The target was an acyl carrier protein from Roseateles: MSINNALREVLAETLAIDTERFVAGTPLLGAVPELDSMGVTALIIAMEQRFSIQIADEDVGAQILASMGSLENYVCARLSGWGNA

The starting binder was an antibody Fv: VH: EVQLLESGGGVVQPGGSLRLSCAASGFTFSTPGMNWVRQAPGRGLEWVSAIFPVIDSTYYADSVKGRFTISRDNSKNTLYLQMNSLRAEDTAVYYCAKDSVYYDGEIFISVLDYWGQGTLVTVSS VL: DIVMTQSPLSLPVTPGEPASISCRSSQSLVHINGKNALDWYLQKPGQSPQLLIYLASNRYSGVPDRFSGSGSGTDFTLKISRVEAEDVGVYYCMQRLEFPATFGQGTRLEIK

Backbone model:
Amino acid sequence: MSINNALREVLAETLAIDTERFVAGTPLLGAVPELDSMGVTALIIAMEQRFSIQIADEDVGAQILASMGSLENYVCARLSGWGNA
Amino acid sequence: EVQLLESGGGVVQPGGSLRLSCAASGFTFSTPGMNWVRQAPGRGLEWVSAIFPVIDSTYYADSVKGRFTISRDNSKNTLYLQMNSLRAEDTAVYYCAKDSVYYDGEIFISVLDYWGQGTLVTVSS
Amino acid sequence: DIVMTQSPLSLPVTPGEPASISCRSSQSLVHINGKNALDWYLQKPGQSPQLLIYLASNRYSGVPDRFSGSGSGTDFTLKISRVEAEDVGVYYCMQRLEFPATFGQGTRLEIK
Repeated sequence: MSINNALREVLAETLAIDTERFVAGTPLLGAVPELDSMGVTALIIAMEQRFSIQIADEDVGAQILASMGSLENYVCARLSGWGNA
Repeated sequence: EVQLLESGGGVVQPGGSLRLSCAASGFTFSTPGMNWVRQAPGRGLEWVSAIFPVIDSTYYADSVKGRFTISRDNSKNTLYLQMNSLRAEDTAVYYCAKDSVYYDGEIFISVLDYWGQGTLVTVSS
Repeated sequence: DIVMTQSPLSLPVTPGEPASISCRSSQSLVHINGKNALDWYLQKPGQSPQLLIYLASNRYSGVPDRFSGSGSGTDFTLKISRVEAEDVGVYYCMQRLEFPATFGQGTRLEIK
């Protein structure tokens, strides 16, 4: 199981969409209609549960949600043992 | 087989600059986090910097922030550390190290498990 | 920054005897995933660090079962049940709970 595969599953389950063809460059916020304010909230909660990470409210925004790659990078960073940096 | 090979170390004067390289092979270079860790002669280990995929998110120890820049070139499978405004206390062996993320069947975990042999940087007048 | 403190800093051991190394952190290392973000490394003479134990108690691939890790929160221990000559080197604990990652000062294990 890779982080990319797990993240695609979380997106698909949370937003009820097909993510089979999502790749690093796939745009998310602004391009996936299901990823509205409610979709973002649900996604953050699902990611925190799936990856056992804490996502600070101030981190949530266009930078981490721009693409599959940016979101995966954020998850990798959280998994490497930091939360307070 | 994962291999990491640092190069670019040498002797520089205080205030000088140096760029370290870490040539990587045996894994998909674009996916893991990459780190620099240093060890002053006869001293302990100090984490220096990390860069994470896929958008190059970068982190630095306070001691090097503003002076060092971590970067990577996925087409060359190479990690870099640009070191500017070097000081005597930057004298160390510099290791590159690879994060590995494992799935244990329940959770994703990250370990810093593969290290290069190191390259020596000496800052002296 | 999380300060990591090791003891002893020098550990002479007779071959075949047990060894124990302590590591204490300035704050709890319990990650949100319930695991302790504490790893142990060995640096043999002239070599790069090698991972021994991750998440306080899990042996990394290829590490002999005479090595074990324990502890939680702020207090951690690495034990070698029977020291062999190949175990000589400097042992470091490292926290990866938050940036910057920080290491203990090292414990030099020597054969006496």

Residues are numbered sequentially along each chain, without an antibody numbering scheme. At the outset, heavy-chain CDR-H3 covered the target's N-terminus, with its F108 against target M1, S2, I3, A6, F51 and L79. CDR-H2 and light-chain CDR-L3 met the C-terminal stretch around target W82, while light-chain I32 lay against target I53 and Q54. All structures and outcomes here were computed, and none was measured in an assay.

## Design 1

Heavy-chain V101->L left the binder about as potent as the starting design, by prediction. Both side chains rested against target I3 from CDR-H3, so the extra carbon found no new partner. The starting design remained the current lead.

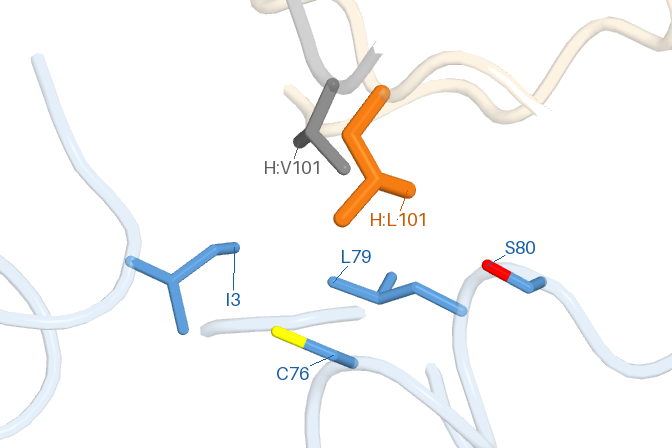
Heavy-chain V101->L near target I3, C76, L79 and S80, with the old side chain gray, the new one orange and target residues blue. Dashes in these pictures mark polar contacts in a single prediction; a bond that most other predictions lack is treated as absent in the text.

## Design 2

For heavy-chain P53->L, Y103->Q and F108->Y together, the model expected binding to fall. Heavy-chain P53 had grazed target G69 and N73, Y103 had lain against target M1, and F108 had occupied the largely nonpolar N-terminal patch. The variant could not be placed reliably. Losing a ring or pushing a hydroxyl into that patch might have been costly, but the effects could not be separated. All were dropped.

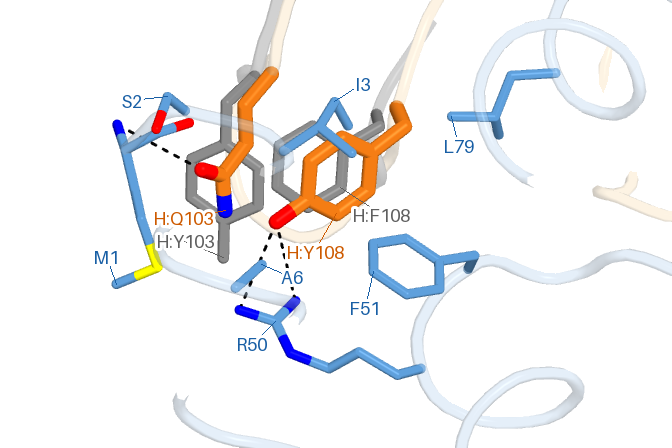
Heavy-chain F108->Y and Y103->Q near target M1, I3, A6, F51 and L79.

## Design 3

The sequence containing heavy-chain I109->F and S110->L with light-chain L97->I was predicted to bind more tightly. Heavy-chain L110 settled against target L79 and S80, which serine had only brushed, and F109 newly grazed target L79. Light-chain position 97 lost its backbone hydrogen bond with target W82. Better nonpolar cover of target L79 may have outweighed that loss, though no substitution could claim the gain alone. This became the current lead.

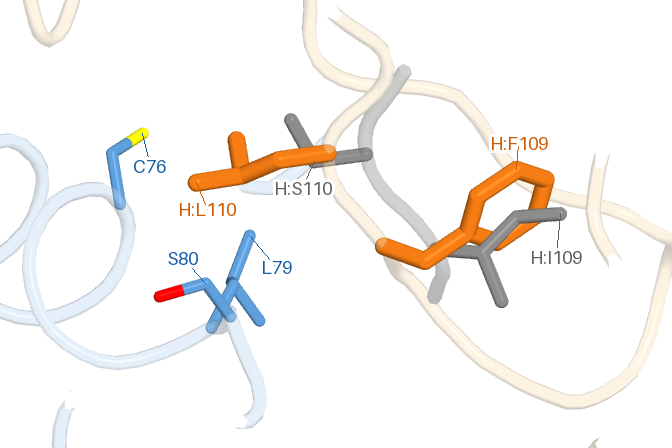
Heavy-chain S110->L and I109->F near target C76, L79 and S80.

## Design 4

Heavy-chain V54->F reduced predicted binding. In the current lead, this CDR-H2 valine sat against target S70 and N73. The ring instead reached target Q63, I64 and Y74, while heavy-chain T31 lost target N73 and heavy-chain Y103 gained a hydrogen bond to target R50. The extra bulk may have unseated the neighbouring loops, and valine was kept.

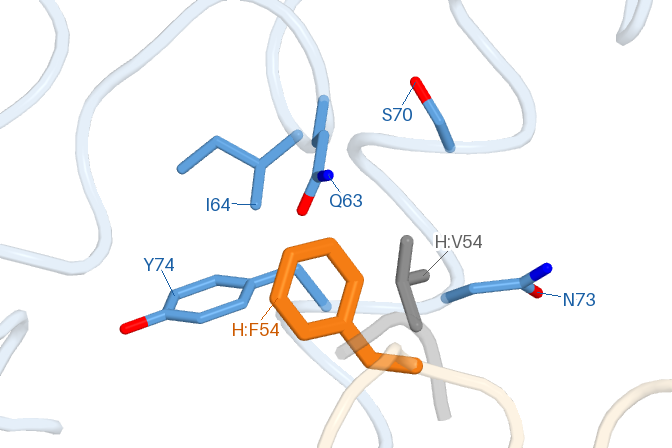
Heavy-chain V54->F near target Q63, I64, S70, N73 and Y74.

## Design 5

After heavy-chain Y103->R, the binder was modelled as holding the target far more loosely than the current lead did. Tyrosine had rested on target M1, whereas the arginine variant had no dependable placement. Glutamine here had also been part of a weaker design, suggesting that the methionine preferred an aromatic face to a flexible polar chain. Tyrosine stayed.

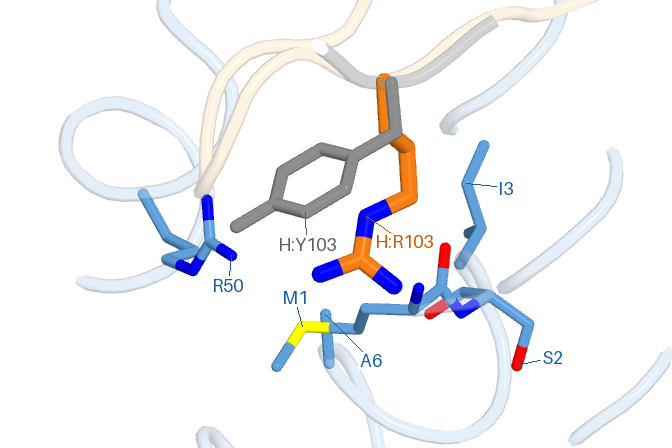
Heavy-chain Y103->R, laid onto the earlier design's pose, near target M1, S2, I3 and R50.

## Design 6

With heavy-chain N35->G, Y59->H and L110->I, computed binding was far weaker. The substituted positions showed little change: 35 still skimmed target W82, 59 had no consistent partner, and 110 still met target L79 and S80. Elsewhere, heavy-chain T31 lost target N73 and heavy-chain F52 lost target A77. Glycine may have loosened the support for these loops, but the cause was not isolated. The set was discarded.

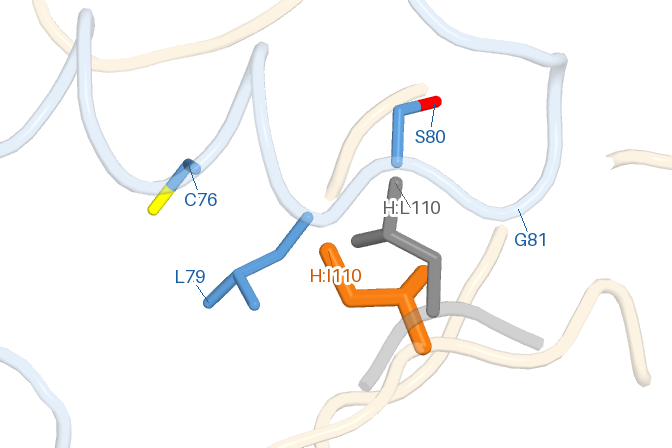
Heavy-chain L110->I near target C76, L79, S80 and G81.

## Design 7

Light-chain F99->Q made the binder more potent in the prediction. Like phenylalanine, the CDR-L3 glutamine lay against target W82. The gains came in the heavy chain: F52 reached target W82, V54 met target Q63, and Y59 hydrogen-bonded to the backbone of target G83. A slimmer, polar side chain may have let the target's tail settle between the chains. This became the current lead.

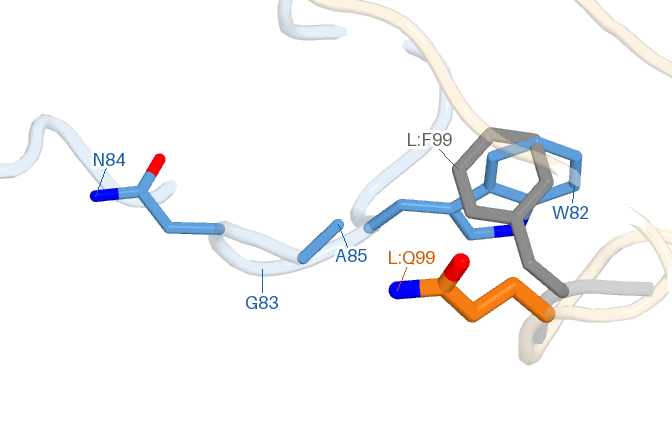
Light-chain F99->Q near target W82, G83, N84 and A85.

## Design 8

For heavy-chain F52->T and D99->V with light-chain I32->K, binding was expected to fall steeply. The ring of heavy-chain F52 had covered target A77, S80 and W82, whereas threonine only grazed target A77 and G81. Heavy-chain V99 met target W82, and light-chain K32 traded a contact with target S52 for a salt bridge to target E48. The binder shifted, and heavy-chain W47 lost target W82. The new salt bridge did not rescue the combination, which was dropped.

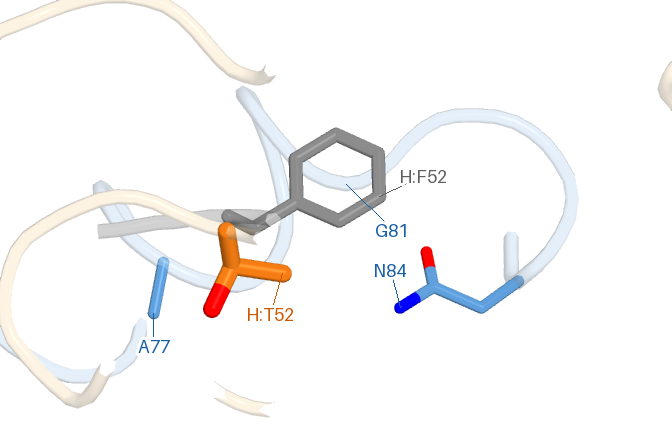
Heavy-chain F52->T, with the old binder laid onto the new pose, near target A77, G81 and N84.

## Design 9

The sequence containing only heavy-chain D99->V was predicted to bind far more loosely. Neither residue touched the target consistently, yet the binder moved: heavy-chain W47 lost target W82, and heavy-chain F52 lost target A77 and S80. Aspartate may have been holding CDR-H3 in shape through polar interactions that valine cannot make. This substitution could have accounted for much of design 8's decline, and it was rejected.

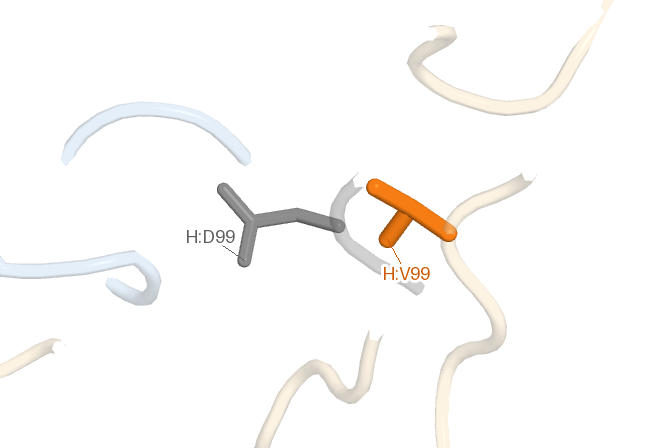
Heavy-chain D99->V, with no target residue close enough to be drawn.

## Design 10

Light-chain E98->K left predicted binding essentially as it was. Both residues merely brushed target W82, although heavy-chain Y59 lost target A85. Tolerance of a charge reversal suggested that this side chain had no important charged partner. The current lead stood.

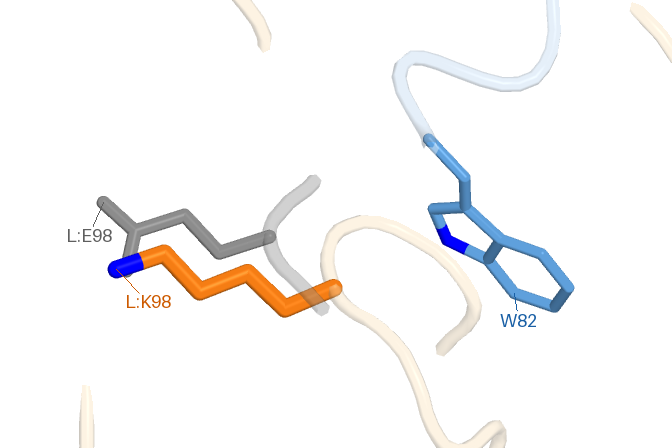
Light-chain E98->K near target W82.

## Design 11

After heavy-chain V101->L, the modelled binder held the target more loosely than the current lead did. Valine by now touched target I3, C76 and L79, and leucine retained only I3. Heavy-chain Y59 also lost its hydrogen bond to target G83. The same substitution had been neutral in design 1, so the surroundings had probably grown too snug for the longer side chain. Valine stayed.

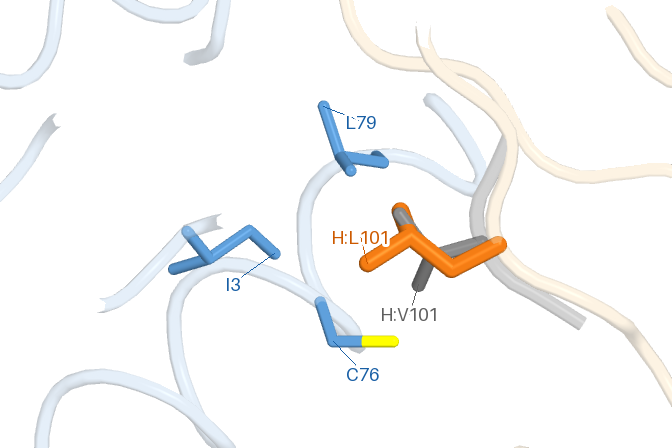
Heavy-chain V101->L near target I3, C76 and L79.

## Design 12

With heavy-chain S30->T, computed binding matched the current lead's. Either residue only skimmed target N73 from CDR-H1, so the added methyl group apparently had little to do. It was not carried forward.

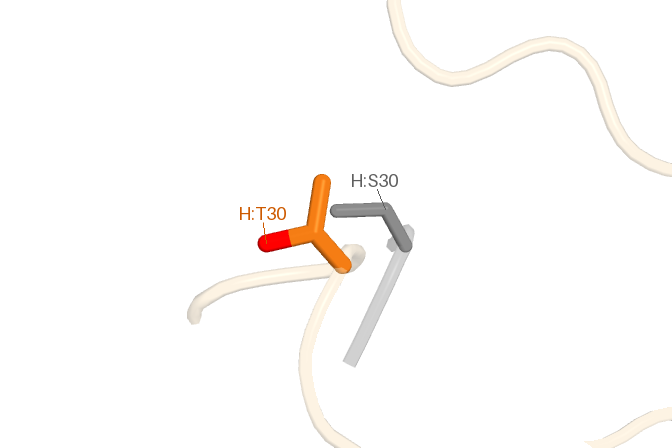
Heavy-chain S30->T, with no target residue close enough to be drawn.

## Design 13

Light-chain I97->L, restoring the starting residue, left the binder about equally potent by prediction. Both isomers lightly touched target S80 and W82. This hinted that design 3 owed its gain to the heavy-chain substitutions, although the background had since changed. Isoleucine remained.

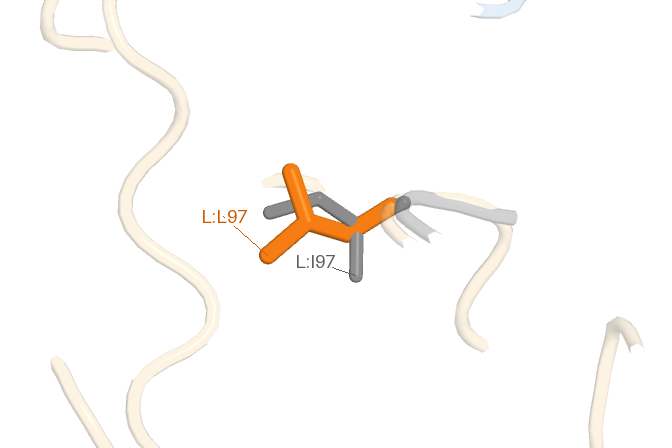
Light-chain I97->L, with no target residue close enough to be drawn.

## Design 14

For heavy-chain Y59->F and L110->M with light-chain I97->L, the model expected a large fall in binding. Heavy-chain Y59 had hydrogen-bonded to target R78 and the backbone of target G83. Phenylalanine, lacking the hydroxyl, still touched the tail but made neither bond. Heavy-chain M110 kept target S80 but lost L79, and light-chain L97 only grazed target G81. Since the light-chain substitution had been neutral alone, suspicion fell on the heavy-chain pair. None was kept.

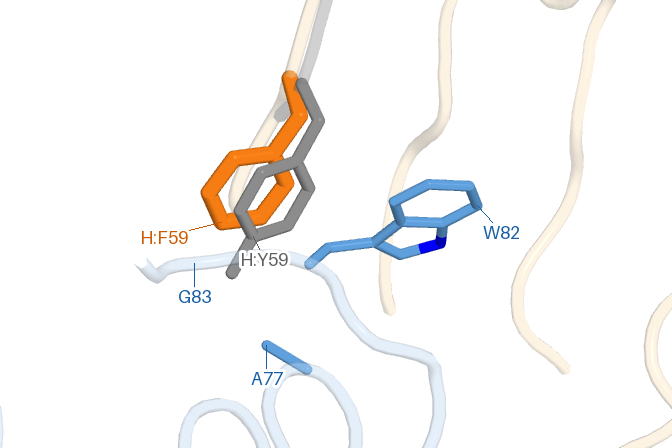
Heavy-chain Y59->F, with the old binder laid onto the new pose, near target A77, W82 and G83.

## Design 15

The sequence containing heavy-chain F52->T, I55->D and L110->A was predicted to bind more tightly. Each position touched the target less: T52 kept only target A77, D55 gave up faint contacts around target Q63 and Y74, and A110 just skimmed target L79 and W82. The binder shifted, however, bringing heavy-chain N35 against target W82, heavy-chain W47 against target G83 and heavy-chain Y59 against target N84. Less bulk may have let the tail sit deeper, an effect attributable only to the whole set. This became the current lead.

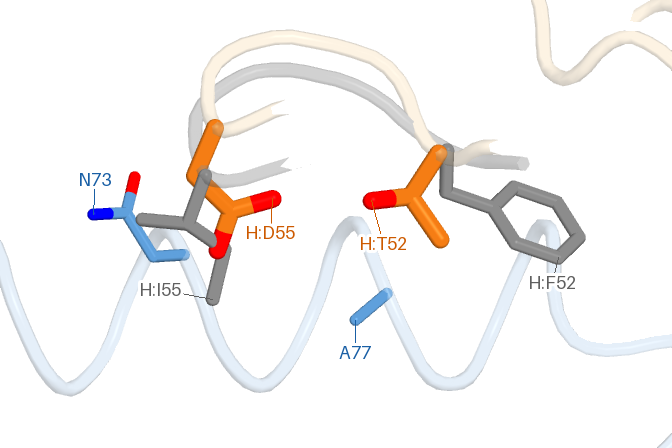
Heavy-chain F52->T and I55->D, with the old binder laid onto the new pose, near target N73 and A77.

## Design 16

Heavy-chain G33->N and V101->G with light-chain N33->Y sharply reduced predicted binding. Light-chain N33 had hydrogen-bonded to target S52 and the backbone of target Q49, while heavy-chain G33 grazed target S80 and heavy-chain V101 grazed target I3 and L79. No trustworthy complex emerged for the variant. Tyrosine probably could not reproduce the amide's short-range bonds, though either heavy-chain change might also have disturbed its loop. All were dropped.

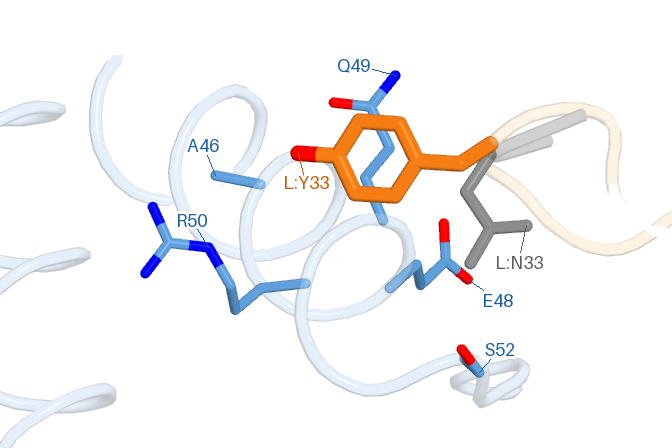
Light-chain N33->Y, laid onto the earlier design's pose, near target E48, Q49, R50 and S52.

## What the predictions favored

Design 15 was the best overall, with a confidently modelled interface and far stronger predicted binding than the start. It carried heavy-chain F52->T, I55->D, I109->F and S110->A, plus light-chain L97->I and F99->Q.

Its sequence was: VH: EVQLLESGGGVVQPGGSLRLSCAASGFTFSTPGMNWVRQAPGRGLEWVSAITPVDDSTYYADSVKGRFTISRDNSKNTLYLQMNSLRAEDTAVYYCAKDSVYYDGEIFFAVLDYWGQGTLVTVSS VL: DIVMTQSPLSLPVTPGEPASISCRSSQSLVHINGKNALDWYLQKPGQSPQLLIYLASNRYSGVPDRFSGSGSGTDFTLKISRVEAEDVGVYYCMQRIEQPATFGQGTRLEIK

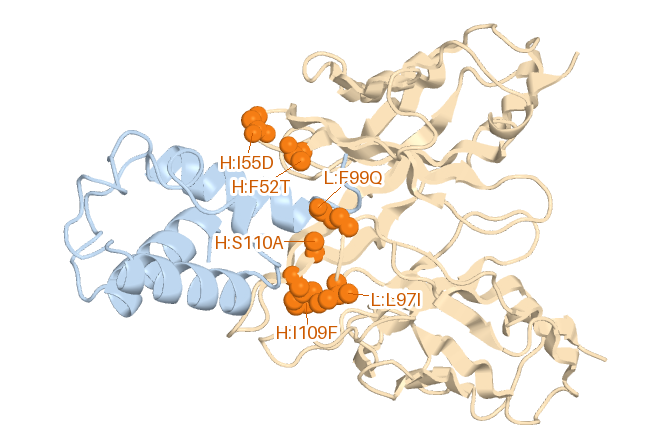
The final complex, with the target pale blue, the binder pale orange and side chains that differ from the start as orange spheres.

The predictions favored enclosing target W82 between the chains, using heavy-chain N35, W47 and L112 and light-chain M94, R96 and A101. Polar side chains suited the surrounding tail: heavy-chain D99 hydrogen-bonded to target S80 and W82, and light-chain Q99 to target R78 and G81. Tyrosine was retained at heavy-chain 59, and small residues at heavy-chain 52 and 110 worked in combination with D55.

At the target's N-terminus, the predictions favored aromatic heavy-chain Y103 and F108, with a compact valine at heavy-chain 101. Along target E48 to I53, light-chain H31 and N33 supplied hydrogen bonds on either side of nonpolar I32.

The clearest things to avoid, all in the heavy chain, were valine at 99, arginine at 103, phenylalanine at 54 and, once the interface had matured, leucine at 101. The swaps tried at heavy-chain 30 and light-chain 97 and 98 made little predicted difference on their own.